Student: How does a binder grip a site where greasy side chains lie among polar groups, many on loops? The target is a head completion adaptor from unclassified Caudoviricetes, and the binder is a 64-residue minibinder.

Target sequence: MIDFIHTEIAVLPNNMYGGIMPVIHAYTCYCRENGVEPLQENEVINAITSTYGARVVNGLLEGAAAFDTETLLKPRTVRSPLTDFIVDYCHIRKDARTPTLDAYELYLNTGGQLCRNKFTREMSRALSGRIGKKLVSIRGVKHNAFINLELK

Starting binder: SRLIMLKKLKKVVDFYIDLLTPEDREKVLGHFNRLKSIVENGIDDFEEIKSLQAQIFELIQKNQ

Structure prediction before any mutation:
């Protein structure tokens, strides 16, 4: 575990966020390449938070990220209006259903600048494995909705 | 190992180095060279390695 963290996980300053799924992917690859029996995902994340003083915030990992050139080279690894929106205005709650339009309107009101289609894609990427997106009926009207996402 | 980590971090530094101010570029290179020295001399000072990584990423964030 400690060798994985020291080789595959970058330390980030506070207010920088990494994705959880890139960490889990990196861990799976590490275990396969080194012939190590994988621990459960929560045990891996807890080891990283304990080792680096990182923490899970609304489906993101503050203070650590997988070493991934695309992750570290893209705005998702640094503070952005999208990560601020997720941290400050979102909550992950099982079976919650939030129309994507409602989330987008709040995102814009909090200083977001992405267009709706890009916002929806980037939300799904940032919270991959934590939230879903589905066409749902709410009071008889069909909405594209984030699943497991609740607005605060 | 720490040598693998160092190679990965070098790729990140090389990507950002030309986007930094001359002052911050000098700081990032200083931190990276100190980290490289620690790792290559087999000094496993976890707190200094952690601090140097965090300082590099903080300087990168400052310039975005």

Tutor: It has to cover nonpolar surface without stranding polar groups. Its helix 1 lies against target F67, L72 and L73, with a salt bridge from binder K8 to target E8. Helix 3 meets the target's strand at A10 and V11 and the loop that follows. All structures and outcomes here are computed predictions, unconfirmed by experiment.

Student: Quick check on L19D: gain, loss, or wash?

Tutor: A predicted gain, so this mutant becomes the current lead. Neither leucine nor aspartate at this helix 1 position keeps contact with the target, so the contacts don't explain it.

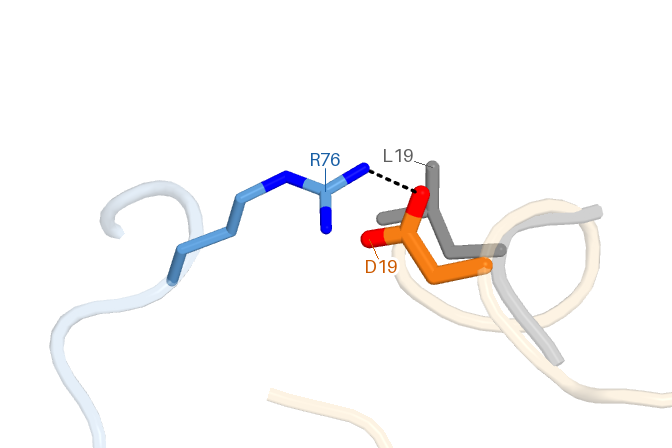
L19D near target R76, with the old side chain gray, the new one orange and the target blue. These views use one predicted model apiece and draw its polar contacts as dashes; some don't hold up in repeat predictions, and the text doesn't count them.

Student: Would F15K be a gain or a loss for binding?

Tutor: Neither, as modelled, and the lead stays. This helix 1 replacement trades packing against target L73 for a hydrogen bond to the target's T69 backbone. The lysine also approaches the like charge of target K74, so benefits and costs may cancel.

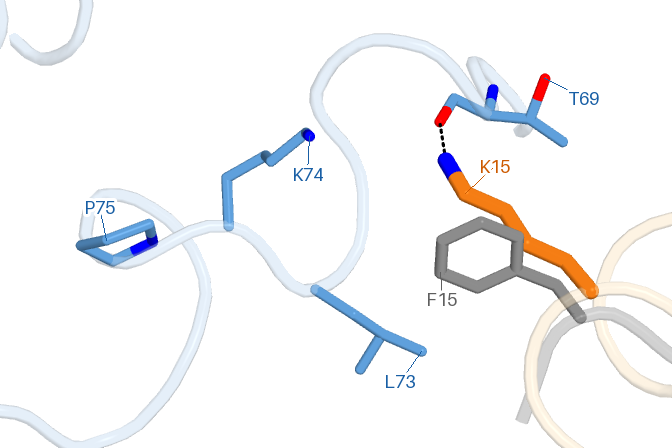
F15K with target T69, L73, K74 and P75.

Student: Does F46E+A54S cost us anything?

Tutor: Yes, predicted binding falls sharply, and the mutant cannot be placed reliably. In the lead's helix 3, F46 rests against target H6, T51 and Y52, while A54 only grazes target V11, L12 and P13. Swapping an aromatic contact for a charge is a plausible cause, but neither replacement is isolated.

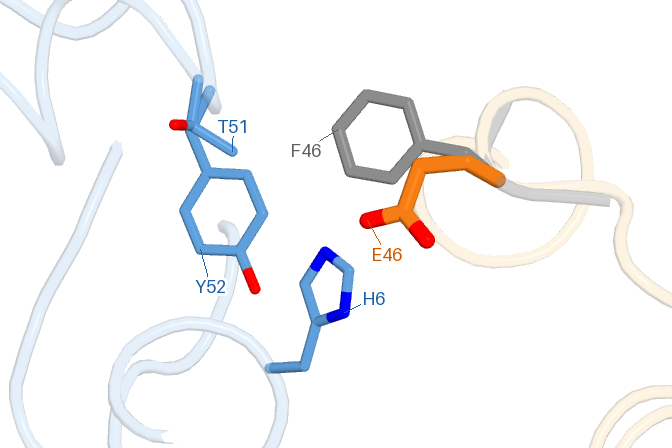
F46E laid onto the earlier design's pose, with target H6, T51 and Y52.

Student: Imagine the current lead with only D19E. How would its affinity compare?

Tutor: Predicted affinity is comparable, so D19 stays. Glutamate lengthens the side chain and keeps the charge, but likewise finds no lasting partner on the target.

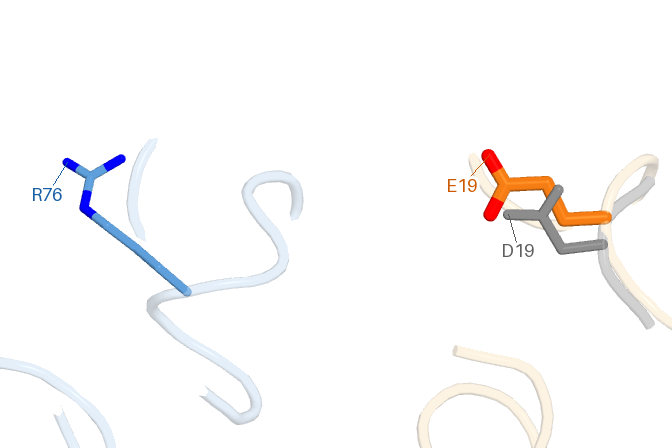
D19E with target R76.

Student: Is F57K a gain, a loss, or a wash?

Tutor: A large predicted loss, with no dependable binding arrangement. F57, on helix 3, nestles among target A10, L12, P13, M16 and L72. That nonpolar patch probably cannot compensate a charged lysine for the water it would give up.

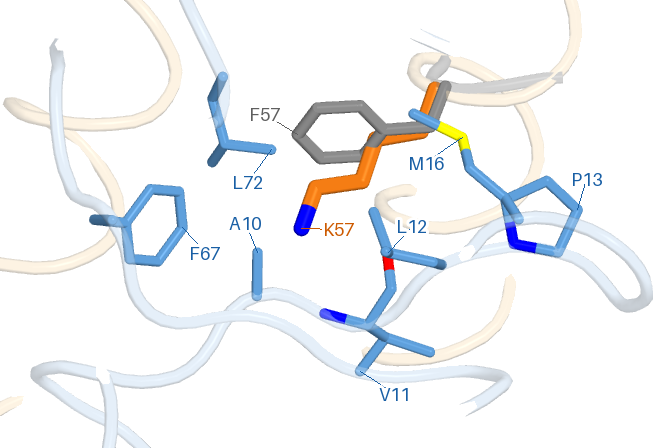
F57K laid onto the earlier design's pose, with target A10, V11, L12, P13, M16, F67 and L72.

Student: Would S1H+Y16M help or hurt binding?

Tutor: It is predicted to hurt. Binder Y16 touches target L72 and L73 and hydrogen-bonds to the L72 backbone, whereas methionine holds no stable contact. At the binder's tip, a backbone hydrogen bond to target T7 also disappears. Either loss could matter.

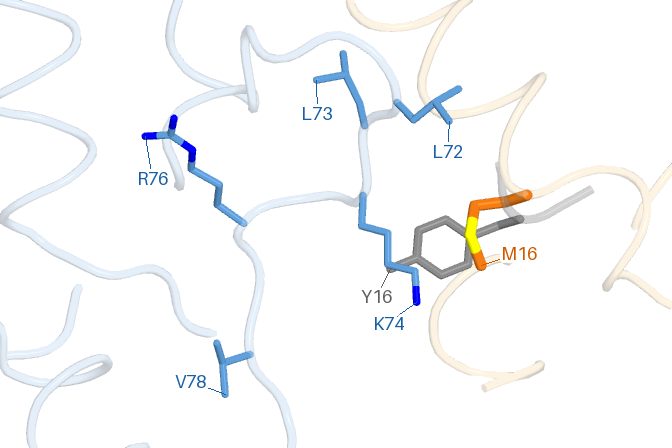
Y16M with target L72, L73, K74, R76 and V78.

Student: Is there a cost to Q61G?

Tutor: No, predicted binding improves, and G61 joins D19 in the current lead. The helix 3 glutamine leans on target V78 and R79, while glycine only brushes target M16 and V78. Glycine usually destabilizes helices, but here less bulk may let the target's loops settle more comfortably.

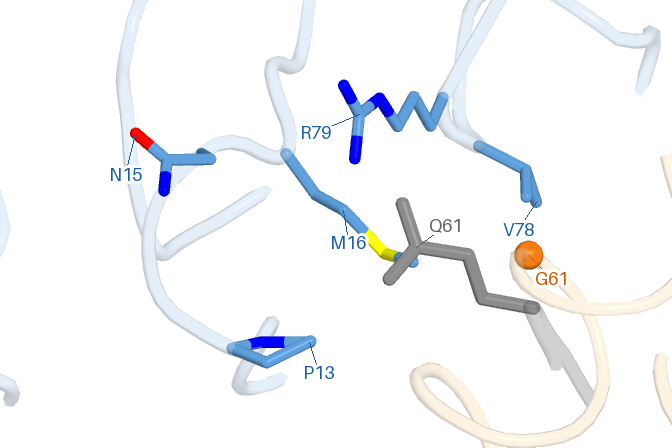
Q61G with target P13, N15, M16, V78 and R79.

Student: Suppose this lead carries F15K. How does affinity compare?

Tutor: Roughly unchanged in the prediction, so it isn't kept. The ring's contacts with target L72 and L73 vanish, but binder F57 and Y16 pick up those leucines, perhaps compensating.

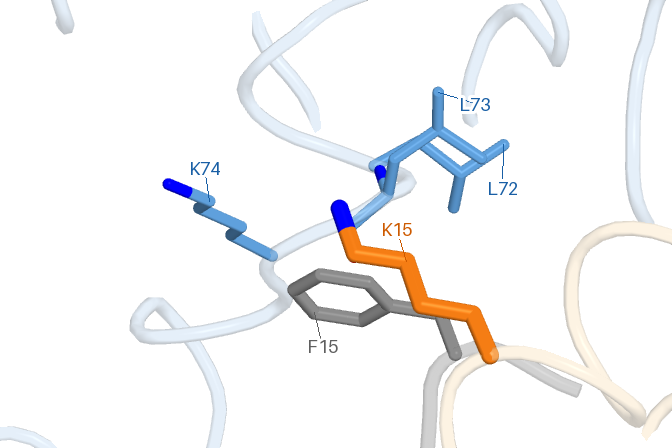
F15K with target L72, L73 and K74.

Student: And F15K+S51E: gain, loss, or wash?

Tutor: A predicted wash, leaving the lead as it is. Here the lysine retains contact with target L73 but not L72. Binder position 51, on helix 3, has no consistent target partner as serine or glutamate.

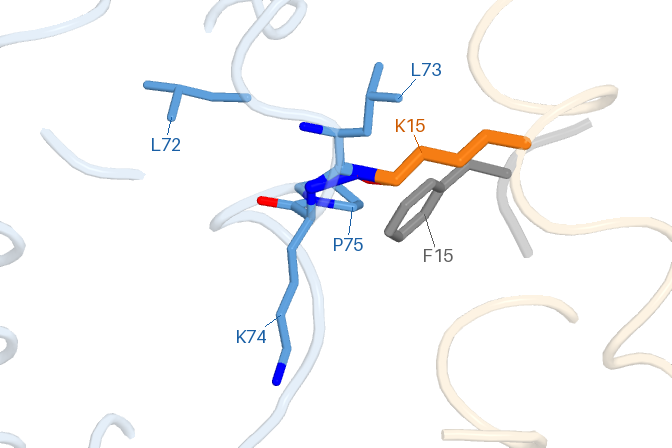
F15K with target L72, L73, K74 and P75.

Student: Would E58Y be a gain or a loss?

Tutor: Neither is predicted, so E58 stays. Aromatic rings often stack well on proline, but the glutamate on helix 3 already lies against target P13, and tyrosine simply takes over that contact.

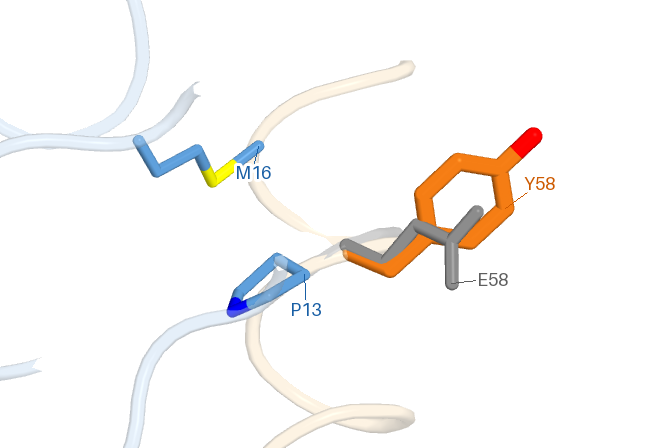
E58Y with target P13 and M16.

Student: Does F15K+E58Y cost us any binding?

Tutor: No, it brings a large predicted gain and becomes the current lead. Y58 now spans target P13 and P75. K15 gives up the phenylalanine's contacts with target L72 and L73, while binder V12 and Y16 engage target T69, the latter with a hydrogen bond. Each replacement alone is neutral on the same background, so the gain needs both. Perhaps removing F15 lets the target loop shift toward Y58.

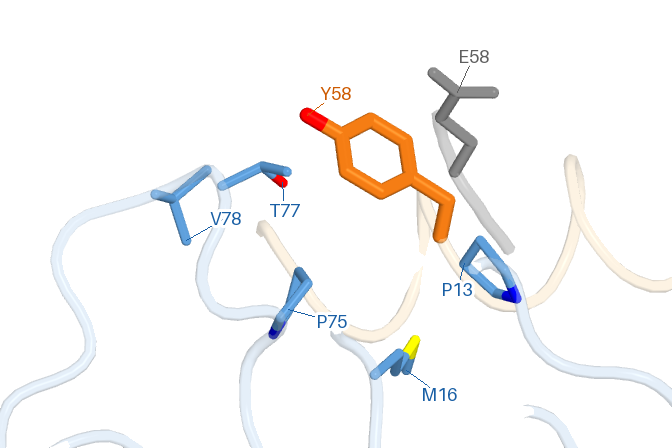
E58Y with target P13, M16, P75, T77 and V78.

Student: Picture the new lead with Y16L+K62E. What happens to affinity?

Tutor: It is predicted to be far lower. Leucine touches target K74 in place of the tyrosine's hold on target T69, and glutamate drops the contact between helix 3's K62 and target V78. Binder Y58 also loses target P75. The loop seems less well held, though the blame can't be divided.

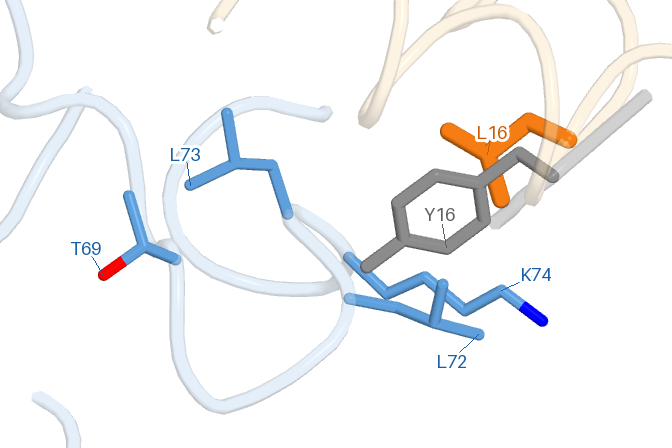
Y16L with target T69, L72, L73 and K74.

Student: Quick check on R2Y+G61Q: gain, loss, or wash?

Tutor: A large predicted loss. The helix 1 tyrosine keeps contact with target H6 and adds a hydrogen bond, and glutamine reaches target M16 and V78. Yet helix 1 loses some packing against target T7, E8 and F67, so the local additions may disturb the wider fit.

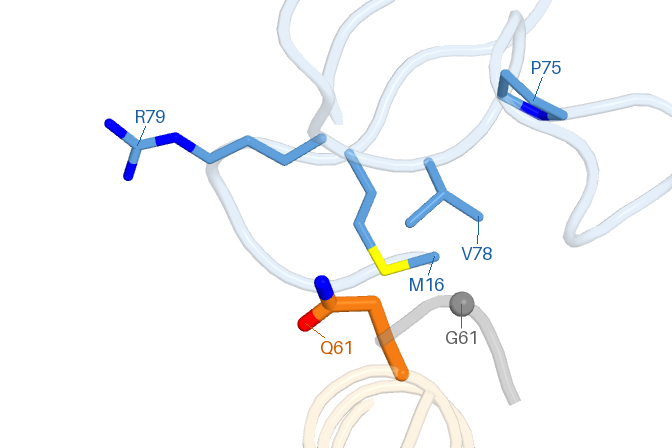
G61Q with target M16, P75, V78 and R79.

Student: Would V12I+F57W strengthen or weaken binding?

Tutor: It greatly weakens predicted binding. Isoleucine on helix 1 keeps target T69 but loses F67, and tryptophan stays in the nonpolar patch but loses target M16. Both are larger than what they replace, so either might spoil a close fit.

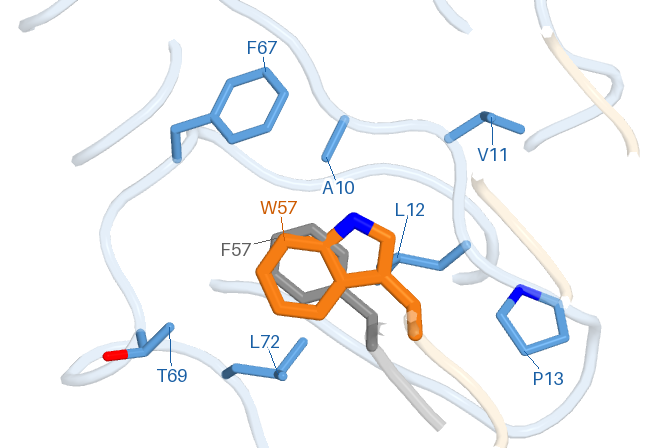
F57W with target A10, V11, L12, P13, F67, T69 and L72.

Student: Does G61Q alone cost anything?

Tutor: Yes, predicted binding drops, though less than with R2Y alongside. Glutamine meets target M16, L72, L73 and P75 and hydrogen-bonds to the L72 backbone. Meanwhile binder V12 loses target F67, and binder Q64 loses its packing against target K74. As with Q61G, leaving room seems worth more than adding local contacts.

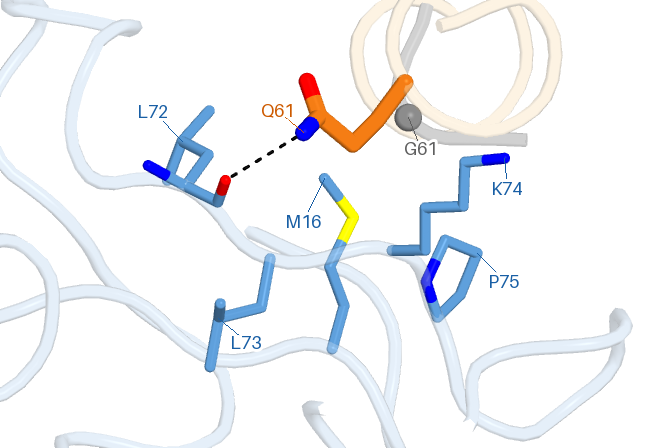
G61Q with target M16, L72, L73, K74 and P75.

Student: Imagine changing only Y16F. How would affinity compare?

Tutor: Expected affinity is about the same, so Y16 stays. Phenylalanine still rests against target T69 without the hydrogen bond, suggesting the hydroxyl is dispensable.

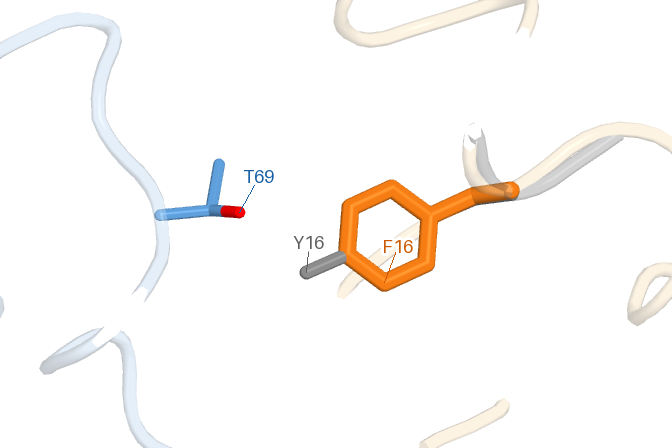
Y16F with target T69.

Student: Which design comes out best overall?

Tutor: The one carrying F15K+L19D+E58Y+Q61G. Its interface is modelled with confidence, and it is predicted to bind far better than the start.

Final binder: SRLIMLKKLKKVVDKYIDDLTPEDREKVLGHFNRLKSIVENGIDDFEEIKSLQAQIFYLIGKNQ

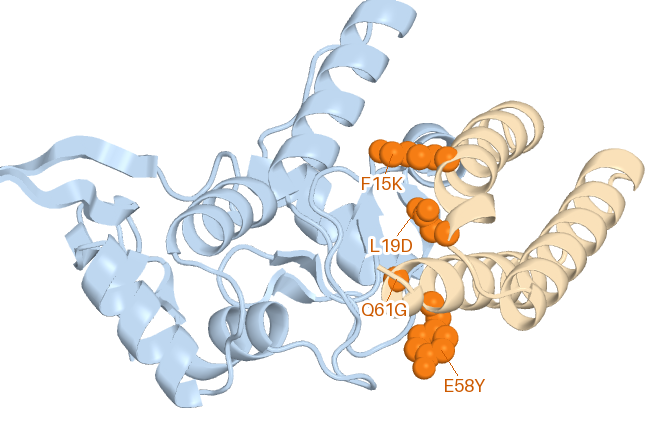
The final complex, with the target pale blue, the binder pale orange and side chains that differ from the start as orange spheres.

Student: So what does this target want from a binder?

Tutor: The predictions favor phenylalanine at binder position 57, among target A10, L12, M16, F67 and L72. They favor tyrosine at 58 between target P13 and P75, paired with lysine at 15, and glycine over glutamine at 61. Tyrosine or phenylalanine serves at 16, and either acidic residue at 19, for reasons the contacts don't reveal.

The modelled interface also keeps binder F46 against target H6 and Y52, and binder M5, L9 and V12 around target F67. Binder K8 pairs with target E8, and binder Q53 bonds to the target's V11 backbone, though neither polar anchor is probed by a replacement.

Above all, the predictions argue against lysine at 57. They also caution against glutamate at 46, extra bulk at 12 and 57, and losing the ring at 16, though those warnings rest on paired replacements.